Target, a DUF3168 domain-containing protein from Lactobacillus: MIFADQKVYSALANNEKLTKAMADMQTNSTDEDMIFNFDIPEEYQGNKYAPIIRVNYIGNKYRSSDDDGAYTKPRVCVSLWTKTFSQGTKLLPIILDALKGIGFYRYADSHTKDPDTADQPNKQLYMFQLYVNGIIFEEEE

Starting design, a 77-residue minibinder: PSPKERLLNKNARRLKLLLEDLIAGDPEMEPPAKFFIVKTMGFSESQADEVVARLMKAGEATFETVKAAAKEIKGLN

Folding the sequences together gives this model.
């Protein structure tokens, strides 16, 4: 069994348009893409490695029928942190296109300015969250 | 049944499940249902729009009505 957050993570991490666009916006180079499942490692927390993406599993809705099989409707959150609002608005369409390619669609979104960095302009981050869902059919025996 | 017909039957049963939930009032099901019709069943986006619209207007999705709509709209007779 493979979880939807792993599918979403792989679709984003393997998308060269997305990873190139992120790298072009980063001031610090690393040997890793700043796309993570579950948690952002402590060493990459902060604005100098932005843009950063985190993928989290939210939940799952199960649907079955005795005659027709079953499917699940998983929900996943994709969080994006950027140094400027414009970087976020540039990356979001690329993220959404990548997710459409694996059948995941936005059903809600949000964005906010990180209040913990409002007084520190050299540390300011914007956070965007995309709530997406898809469909996974159970394998038949 | 032929391999082609067996595949159509499998896909029609799966699509029926998605359309039942869409018709029952889950609008989040519309994009995934269209994705299934395009990517898995090999339809164009406009054909997928037409399949969904027809069954939404009917207010009910059965194996037979889904299969018939798919055959007519794709031209598989």
């Amino acid at each position: 069994m493979i979880f939807a957050d792993q599918k979403v993570y792989s679709a984003l991490a393997n998308n060269e348009k997305l990873t190139k666009a992120m790298a072009d916006m980063q001031t610090n180079s690393t040997d890793e893409d700043m796309i993570f499942n579950f948690d952002i490692p402590e060493e990459y927390q902060g604005n100098k490695y932005a843009p950063i993406i985190r993928v989290n599993y939210i939940g799952n809705k199960y649907r079955s029928s005795d005659d027709d099989g079953a499917y699940t409707k998983p929900r996943v959150c994709v969080s994006l942190w950027t140094k400027t609002f414009s970087q976020g608005t540039k990356l979001l369409p690329i993220i959404l296109d990548a997710l459409k390619g694996i059948g995941f669609y936005r059903y809600a979104d949000s964005h906010t300015k990180d209040p913990d960095t409002a007084d520190q302009p050299n540390k300011q981050l914007y956070m965007f969250q995309l709530y997406v869902n898809g469909i996974i059919f159970e394998e038949e025996e | 049944p032929s391999p082609k017909e067996r595949l159509l039957n499998k896909n029609a049963r799966r699509l029926k499940l998605l359309l039942e939930d869409l018709i029952a009032g889950d609008p989040e099901m519309e994009p995934p249902a269209k994705f299934f019709i395009v990517k898995t069943m090999g339809f164009s986006e406009s054909q997928a729009d037409e399949v969904v619209a027809r069954l939404m207007k009917a207010g009910e999705a059965t194996f037979e009505t889904v299969k018939a709509a798919a055959k007519e709209i794709k031209g598989l007779n």

The site centres on the target's Tyr71, Ile135 and Phe137, a largely nonpolar patch covered by Leu17 and Leu18 from binder helix 1 and by Met29, Pro32 and Phe36 from helix 2. Helix 2 also lies over the target stretch from Gly101 to Tyr105. Around the patch, target Arg63, Asp68, Lys73 and Arg75 form salt bridges with the binder. All structures and binding effects here are computational predictions, with nothing measured experimentally.

Each round edits the incumbent, meaning the best binder design so far.

Round 1 changes Arg13 to Glu, Leu18 to Phe and Glu28 to Asn. Our calculations indicate that these edits disfavor complex formation, so the starting design stays. The variant cannot be placed reliably on the target, leaving only the old contacts to interpret. Leu18 sits against target Tyr71, Ile135 and Phe137, where a ring may be too bulky, and a neutral Asn cannot replace the salt bridges from Glu28 to target Lys73 and Arg75. Arg13 only grazes target Asp67 and Asp68, though a Glu there could repel them.

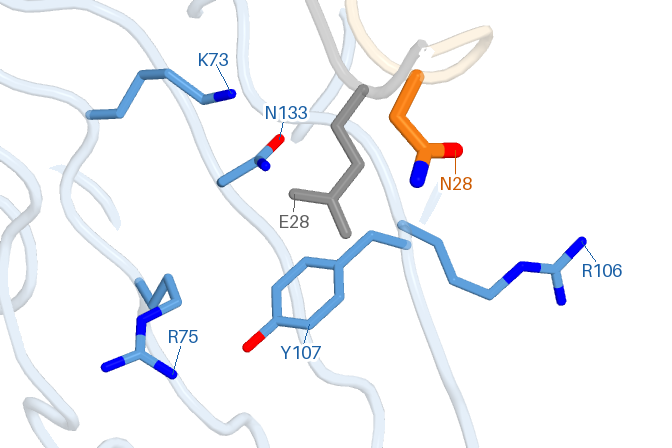
Binder Glu28 to Asn, with the old side chain in gray, the new one in orange, and target residues including Lys73, Arg75 and Asn133 in blue. Each close-up shows one of several predicted models, with close polar atoms joined by dashes; the text follows the consensus of the predictions, so the two can differ.

Round 2 changes Pro27 to Glu, Glu30 to Leu and Pro31 to Asn, all in helix 2. With these edits, the design is predicted to rank above the incumbent, and all are carried forward. Positions 27 and 30 make no lasting target contact before or after, and Asn31 rests on target Tyr105 as the proline did. The contacts do not explain the gain, although removing prolines might help the helix.

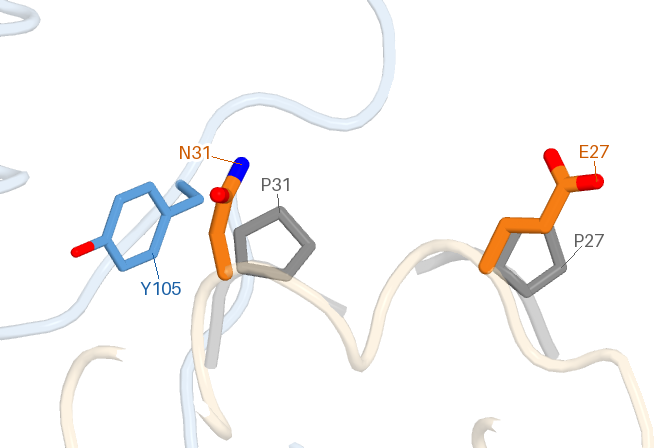
Binder Pro31 to Asn and Pro27 to Glu, shown with target Tyr105.

Round 3 changes Glu20 to Gln, Phe35 to Tyr and Val52 to Ile. Predicted binding is about unchanged, and the incumbent stays. Position 20 trades its salt bridge with target Arg63 for a hydrogen bond. Tyr35 keeps the ring contacts with target Ile102, Gly103 and Tyr105 but loses Gly101, while position 52, in helix 3, remains off the interface.

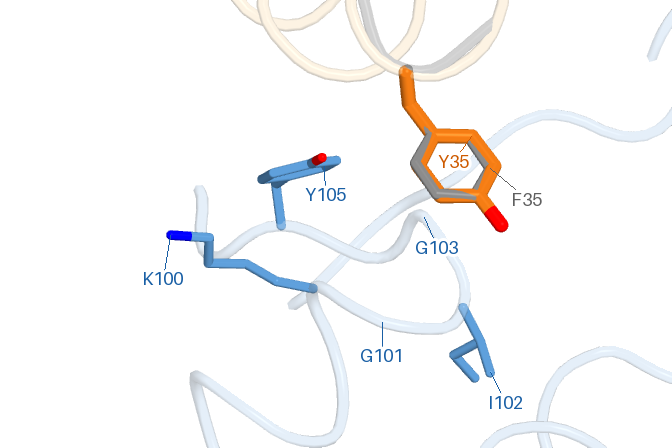
Binder Phe35 to Tyr beside target Gly101, Ile102, Gly103 and Tyr105.

Round 4 changes Glu20 to Gln alone. Introduced into the incumbent, it produces no net change in computed binding and is not kept. A hydrogen bond again replaces the salt bridge to target Arg63, suggesting that a neutral polar partner is enough here.

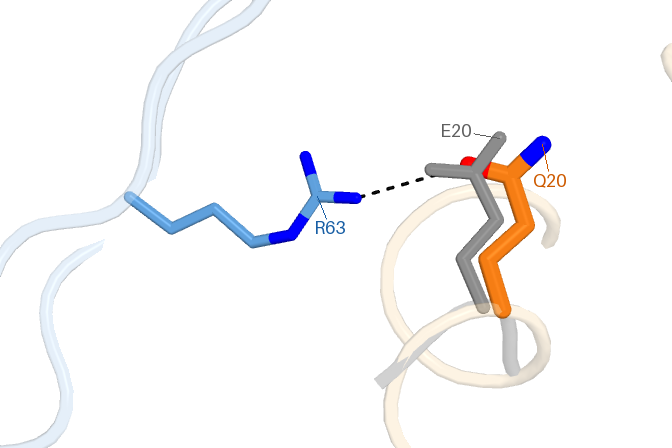
Binder Glu20 to Gln beside target Arg63.

Round 5 changes Pro1 to Met, Ala12 to Val and Phe36 to Met. The calculations indicate that this set favors complex formation, and it becomes the incumbent. Only position 36 steadily touches the target, meeting its Phe137 both before and after. A flexible Met may fit that ring better, but the effect cannot be separated from those of the other edits.

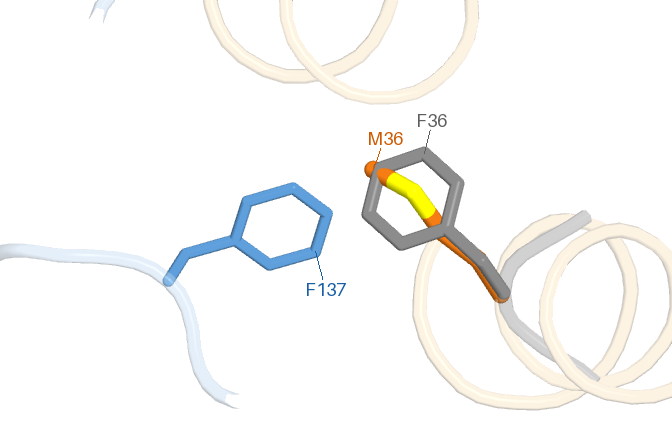
Binder Phe36 to Met beside target Phe137.

Round 6 changes Lys10 to Met, Arg13 to Asp and Leu18 to Asn. With these helix 1 edits, the design is expected to rank far below the incumbent and is dropped. No dependable model of the complex emerges. In the incumbent, Lys10 only brushes target Glu139 and Glu140, but Arg13 forms a salt bridge with that Glu140, which Asp would repel. Asn18 would also put a polar amide on the target's nonpolar centre. Either could contribute.

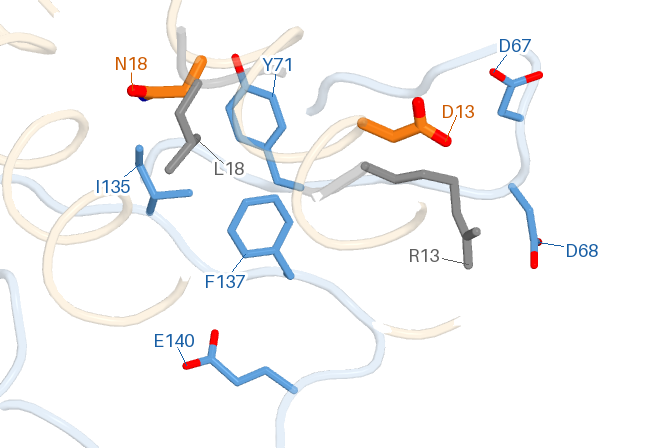
Binder Leu18 to Asn and Arg13 to Asp, with target Asp68, Tyr71, Ile135, Phe137 and Glu140.

Round 7 changes Pro32 to His. In predicted binding the variant is greatly improved, and it takes over as incumbent. Pro32 lay against target Tyr105 and Ile135, whereas His32 fits against target Asn133, Gly134 and Ile135 and hydrogen-bonds to that Asn133. A flat ring plausibly suits the space over a glycine, which has no side chain in the way, and losing a proline may also ease helix 2. Elsewhere, binder Arg13 and Phe35 pick up contacts with target Asp68 and Gly101, respectively, while Glu28 loses its salt bridge to target Arg75.

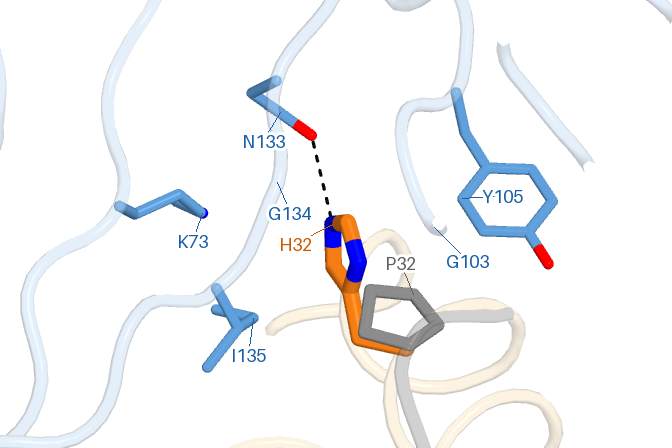
Binder Pro32 to His among target Tyr105, Asn133, Gly134 and Ile135.

Round 8 changes Glu20 to Met, Asp21 to Ala and Phe35 to Met. Together they produce a large loss in computed binding and are discarded. The variant's placement is uncertain. The edits remove both acids that pair with target Arg63, the hydrogen bond from Asp21 to target Tyr71, and the ring at position 35. Since the charge at 20 appeared dispensable earlier, Asp21 may be the more costly acid to lose.

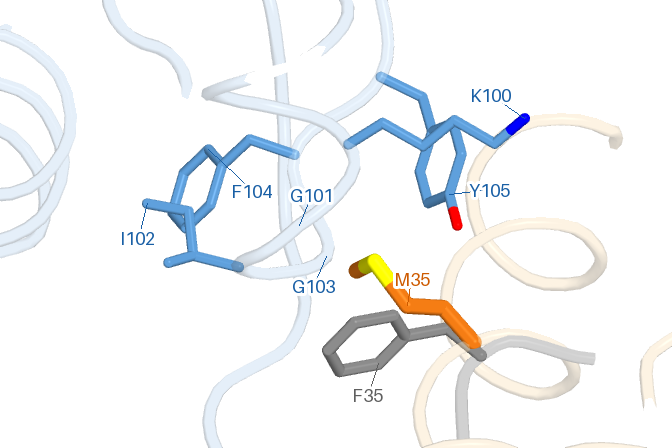
Binder Phe35 to Met, overlaid on the earlier design's pose, with target Lys100 through Tyr105.

Round 9 changes Arg13 to Asp, His32 to Asn and Phe35 to Leu. Our calculations indicate that the combination strongly disfavors complex formation, so the incumbent holds. With no trustworthy arrangement to inspect, the possible causes are a reversed charge facing target Glu140 and the loss of the flat rings over target Gly134 and Gly103.

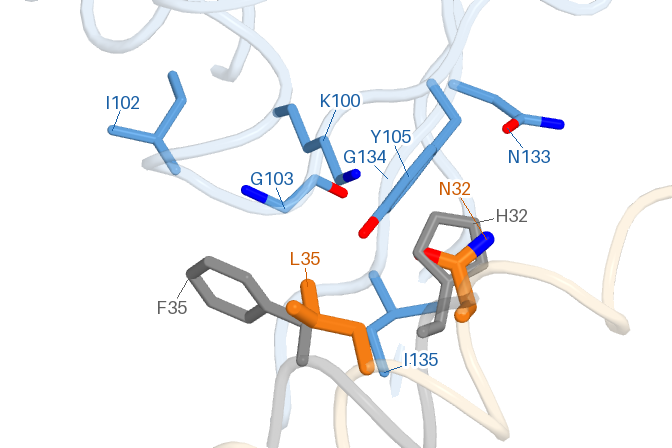
Binder His32 to Asn and Phe35 to Leu, with target Gly103, Tyr105, Asn133, Gly134 and Ile135.

Round 10 changes Asn31 to Phe. With this edit, the design is predicted to rank alongside the incumbent, which stays. Asn31 touched only target Tyr105, and Phe31 also reaches target Lys100, Gly103 and Phe104. Losses elsewhere may offset that: binder Phe35, His32 and Arg13 no longer lean on target Tyr105, Asn133 and Asp68, respectively, although Glu28 gains contact with target Tyr105.

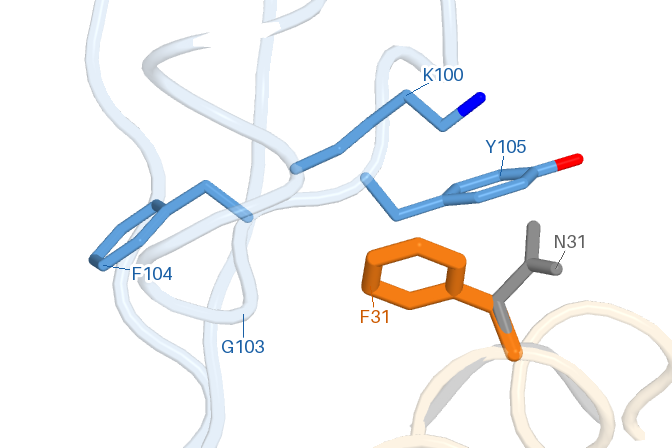
Binder Asn31 to Phe beside target Lys100, Gly103, Phe104 and Tyr105.

Round 11 changes Phe35 to Ala. Modelled binding is impaired, and Phe35 is retained. The ring spanned target Gly101, Ile102, Gly103 and Tyr105, but the methyl group reaches only the tyrosine. This stretch seems to reward a side chain broad enough to cover it.

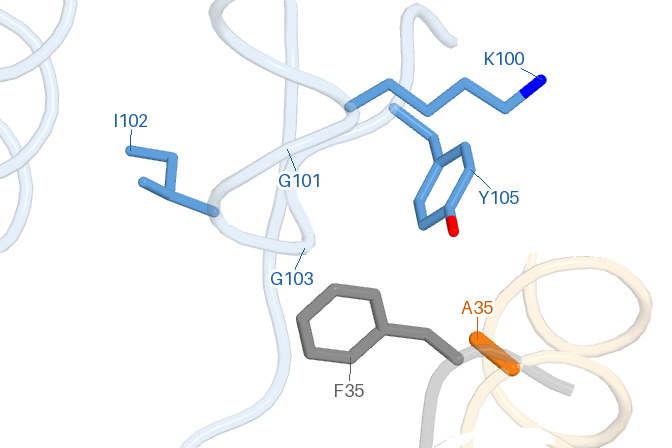
Binder Phe35 to Ala with target Gly101, Ile102, Gly103 and Tyr105.

Round 12 changes Asp21 to Phe. Introduced into the incumbent, it produces a large predicted loss in binding and is rejected. The ring still touches target Arg63 and Tyr71, but cannot make the salt bridge and hydrogen bond that Asp gave them. Binder Arg13, Lys16 and Leu17 also lose their packing against target Asp68, suggesting that the added bulk unseats helix 1.

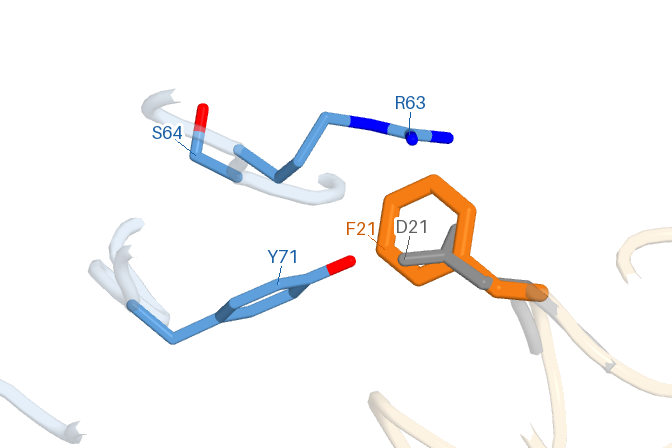
Binder Asp21 to Phe beside target Arg63, Ser64 and Tyr71.

Round 13 changes Leu17 to Tyr, Glu28 to Tyr and His32 to Thr. By our calculations these edits strongly disfavor complex formation, and none is kept. The new contacts cannot be assigned with confidence. Tyr17 may crowd the space Leu fills among target Arg63, Asp68 and Tyr71, Tyr28 cannot form the salt bridge to target Lys73, and Thr32 lacks a ring to cover target Gly134.

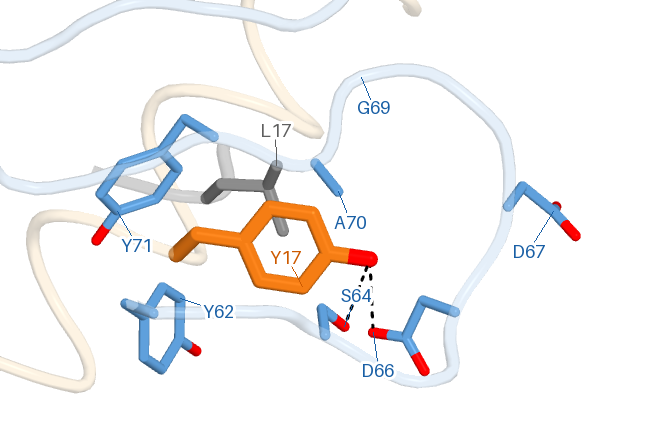
Binder Leu17 to Tyr, with target residues including Ser64, Asp67, Gly69 and Tyr71.

Round 14 changes Arg14 to Trp, Glu20 to Trp and Asn31 to Asp. With these edits, the design is expected to rank below the incumbent and is set aside. Trp14 keeps contact with target Phe137 and adds Glu139, but gives up the arginine's hydrogen bond to the backbone of target Glu138. Trp20 leaves target Arg63 without finding another partner, while Asp31 stays on target Tyr105. The lost polar contacts are a plausible cause.

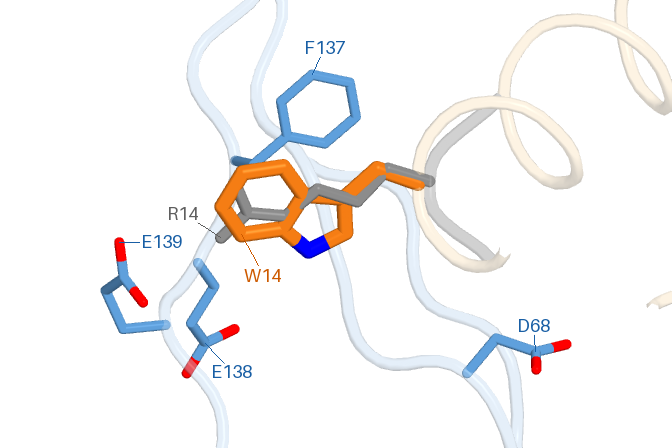
Binder Arg14 to Trp with target Asp68, Phe137, Glu138 and Glu139.

Round 15 changes Leu18 to Glu, Glu20 to Met and His32 to Trp. Predicted binding is severely impaired, and the incumbent stands. The model settles on no convincing complex. Burying Glu18 against target Tyr71, Ile135 and Phe137 would probably be costly, but Met20 also forfeits the pairing with target Arg63, and Trp32 may be too large for the space His occupies.

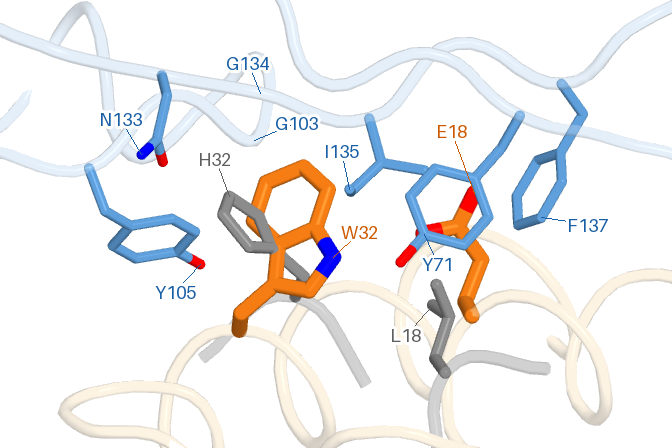
Binder His32 to Trp and Leu18 to Glu, overlaid on the earlier design's pose, with target Tyr71, Asn133, Gly134, Ile135 and Phe137.

Round 16 changes Arg14 to Pro, Glu20 to Phe and Glu28 to Lys. These produce a large loss in computed binding and are not adopted. The binding geometry is again unresolved. Pro14 could distort helix 1 as well as remove the bond to target Glu138, Phe20 cannot form the salt bridge to target Arg63, and Lys28 would face a like charge in target Lys73.

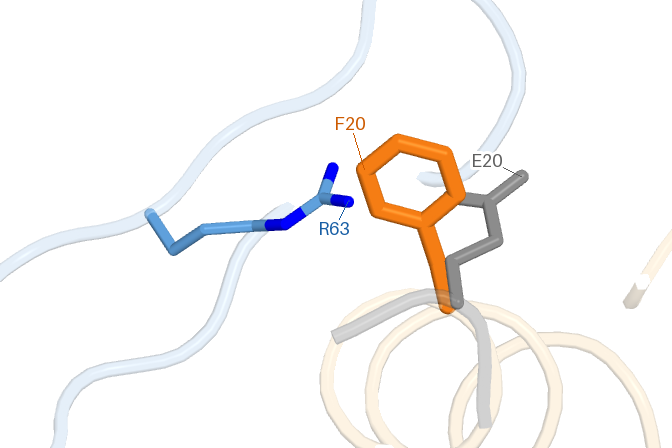
Binder Glu20 to Phe, overlaid on the earlier design's pose, with target Arg63.

Round 17 changes His32 to Phe. Our calculations indicate that the edit is roughly neutral toward complex formation, so His32 stays. Phe loses the hydrogen bond but still covers target Asn133, Gly134 and Ile135. It also reaches target Lys73 and Tyr105, while binder Phe35 loses touch with that tyrosine. The tie suggests that a modestly sized flat ring is the useful feature, with extra packing perhaps standing in for the hydrogen bond.

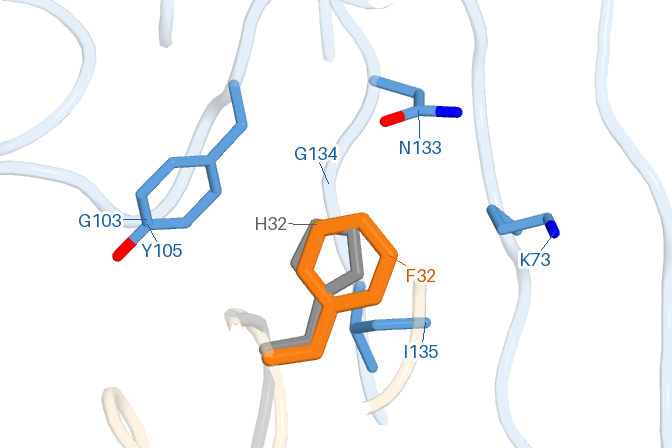
Binder His32 to Phe among target Lys73, Tyr105, Asn133, Gly134 and Ile135.

Round 18 changes Arg14 to Ile. With this edit, the design is predicted to rank far below the incumbent, and Arg14 remains. Ile still meets target Phe137, but its side chain cannot hydrogen-bond to the backbone of target Glu138. Binder Arg13 also loses its salt bridge to target Glu140, and Leu18 comes off target Phe137, so Arg14 appears to hold its neighbours in place.

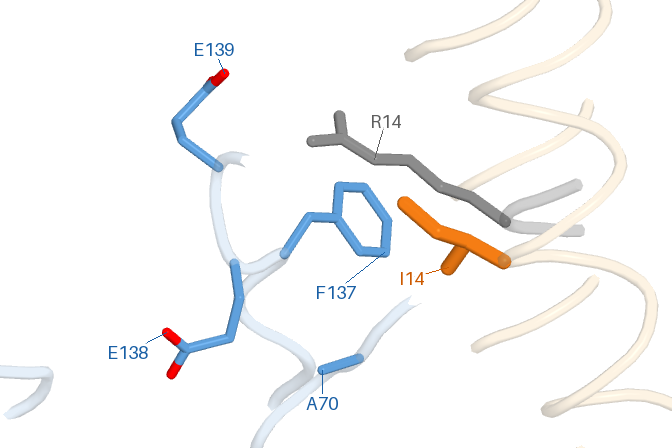
Binder Arg14 to Ile with target Ala70, Phe137, Glu138 and Glu139.

The best design overall is the incumbent from round 7: MSPKERLLNKNVRRLKLLLEDLIAGDEEMLNHAKFMIVKTMGFSESQADEVVARLMKAGEATFETVKAAAKEIKGLN

It carries Pro1 to Met, Ala12 to Val, Pro27 to Glu, Glu30 to Leu, Pro31 to Asn, Pro32 to His and Phe36 to Met. Its predicted binding ranks far above that of the start, and its interface is modelled with moderate confidence.

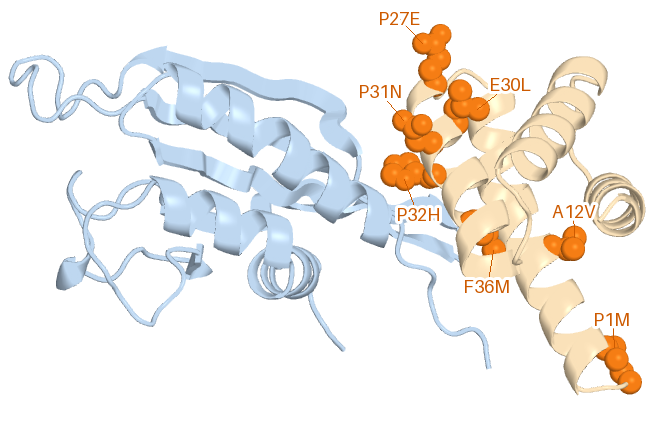
The whole final complex, with the target in pale blue, the binder in pale orange and side chains that differ from the start as orange spheres.

Against this target, the predictions favor a nonpolar centre held by specific polar contacts. Binder Leu17, Leu18, Met29 and Met36 cover target Tyr71, Ile135 and Phe137. Helix 2 does best with flat rings over the target's glycines: His or Phe at 32, and Phe at 35, where Tyr also appears tolerated. Helix 1 does best with Arg14 reaching the backbone of target Glu138, and with Asp21 engaging target Arg63 and Tyr71. At the rim, binder Arg13 and Lys16 face target acids while Asp26 and Glu28 face target Lys73, though none of these was edited alone. Position 20 accepts Glu or Gln, and position 31 accepts Asn or Phe.

The predictions argue most directly against Ile at 14, Phe at 21, Pro at 32 and Ala at 35. Replacing Leu18 or Glu28, putting an acid at 13, and using Asn, Thr or Trp at 32 also look unfavorable, but that evidence comes only from combined edits.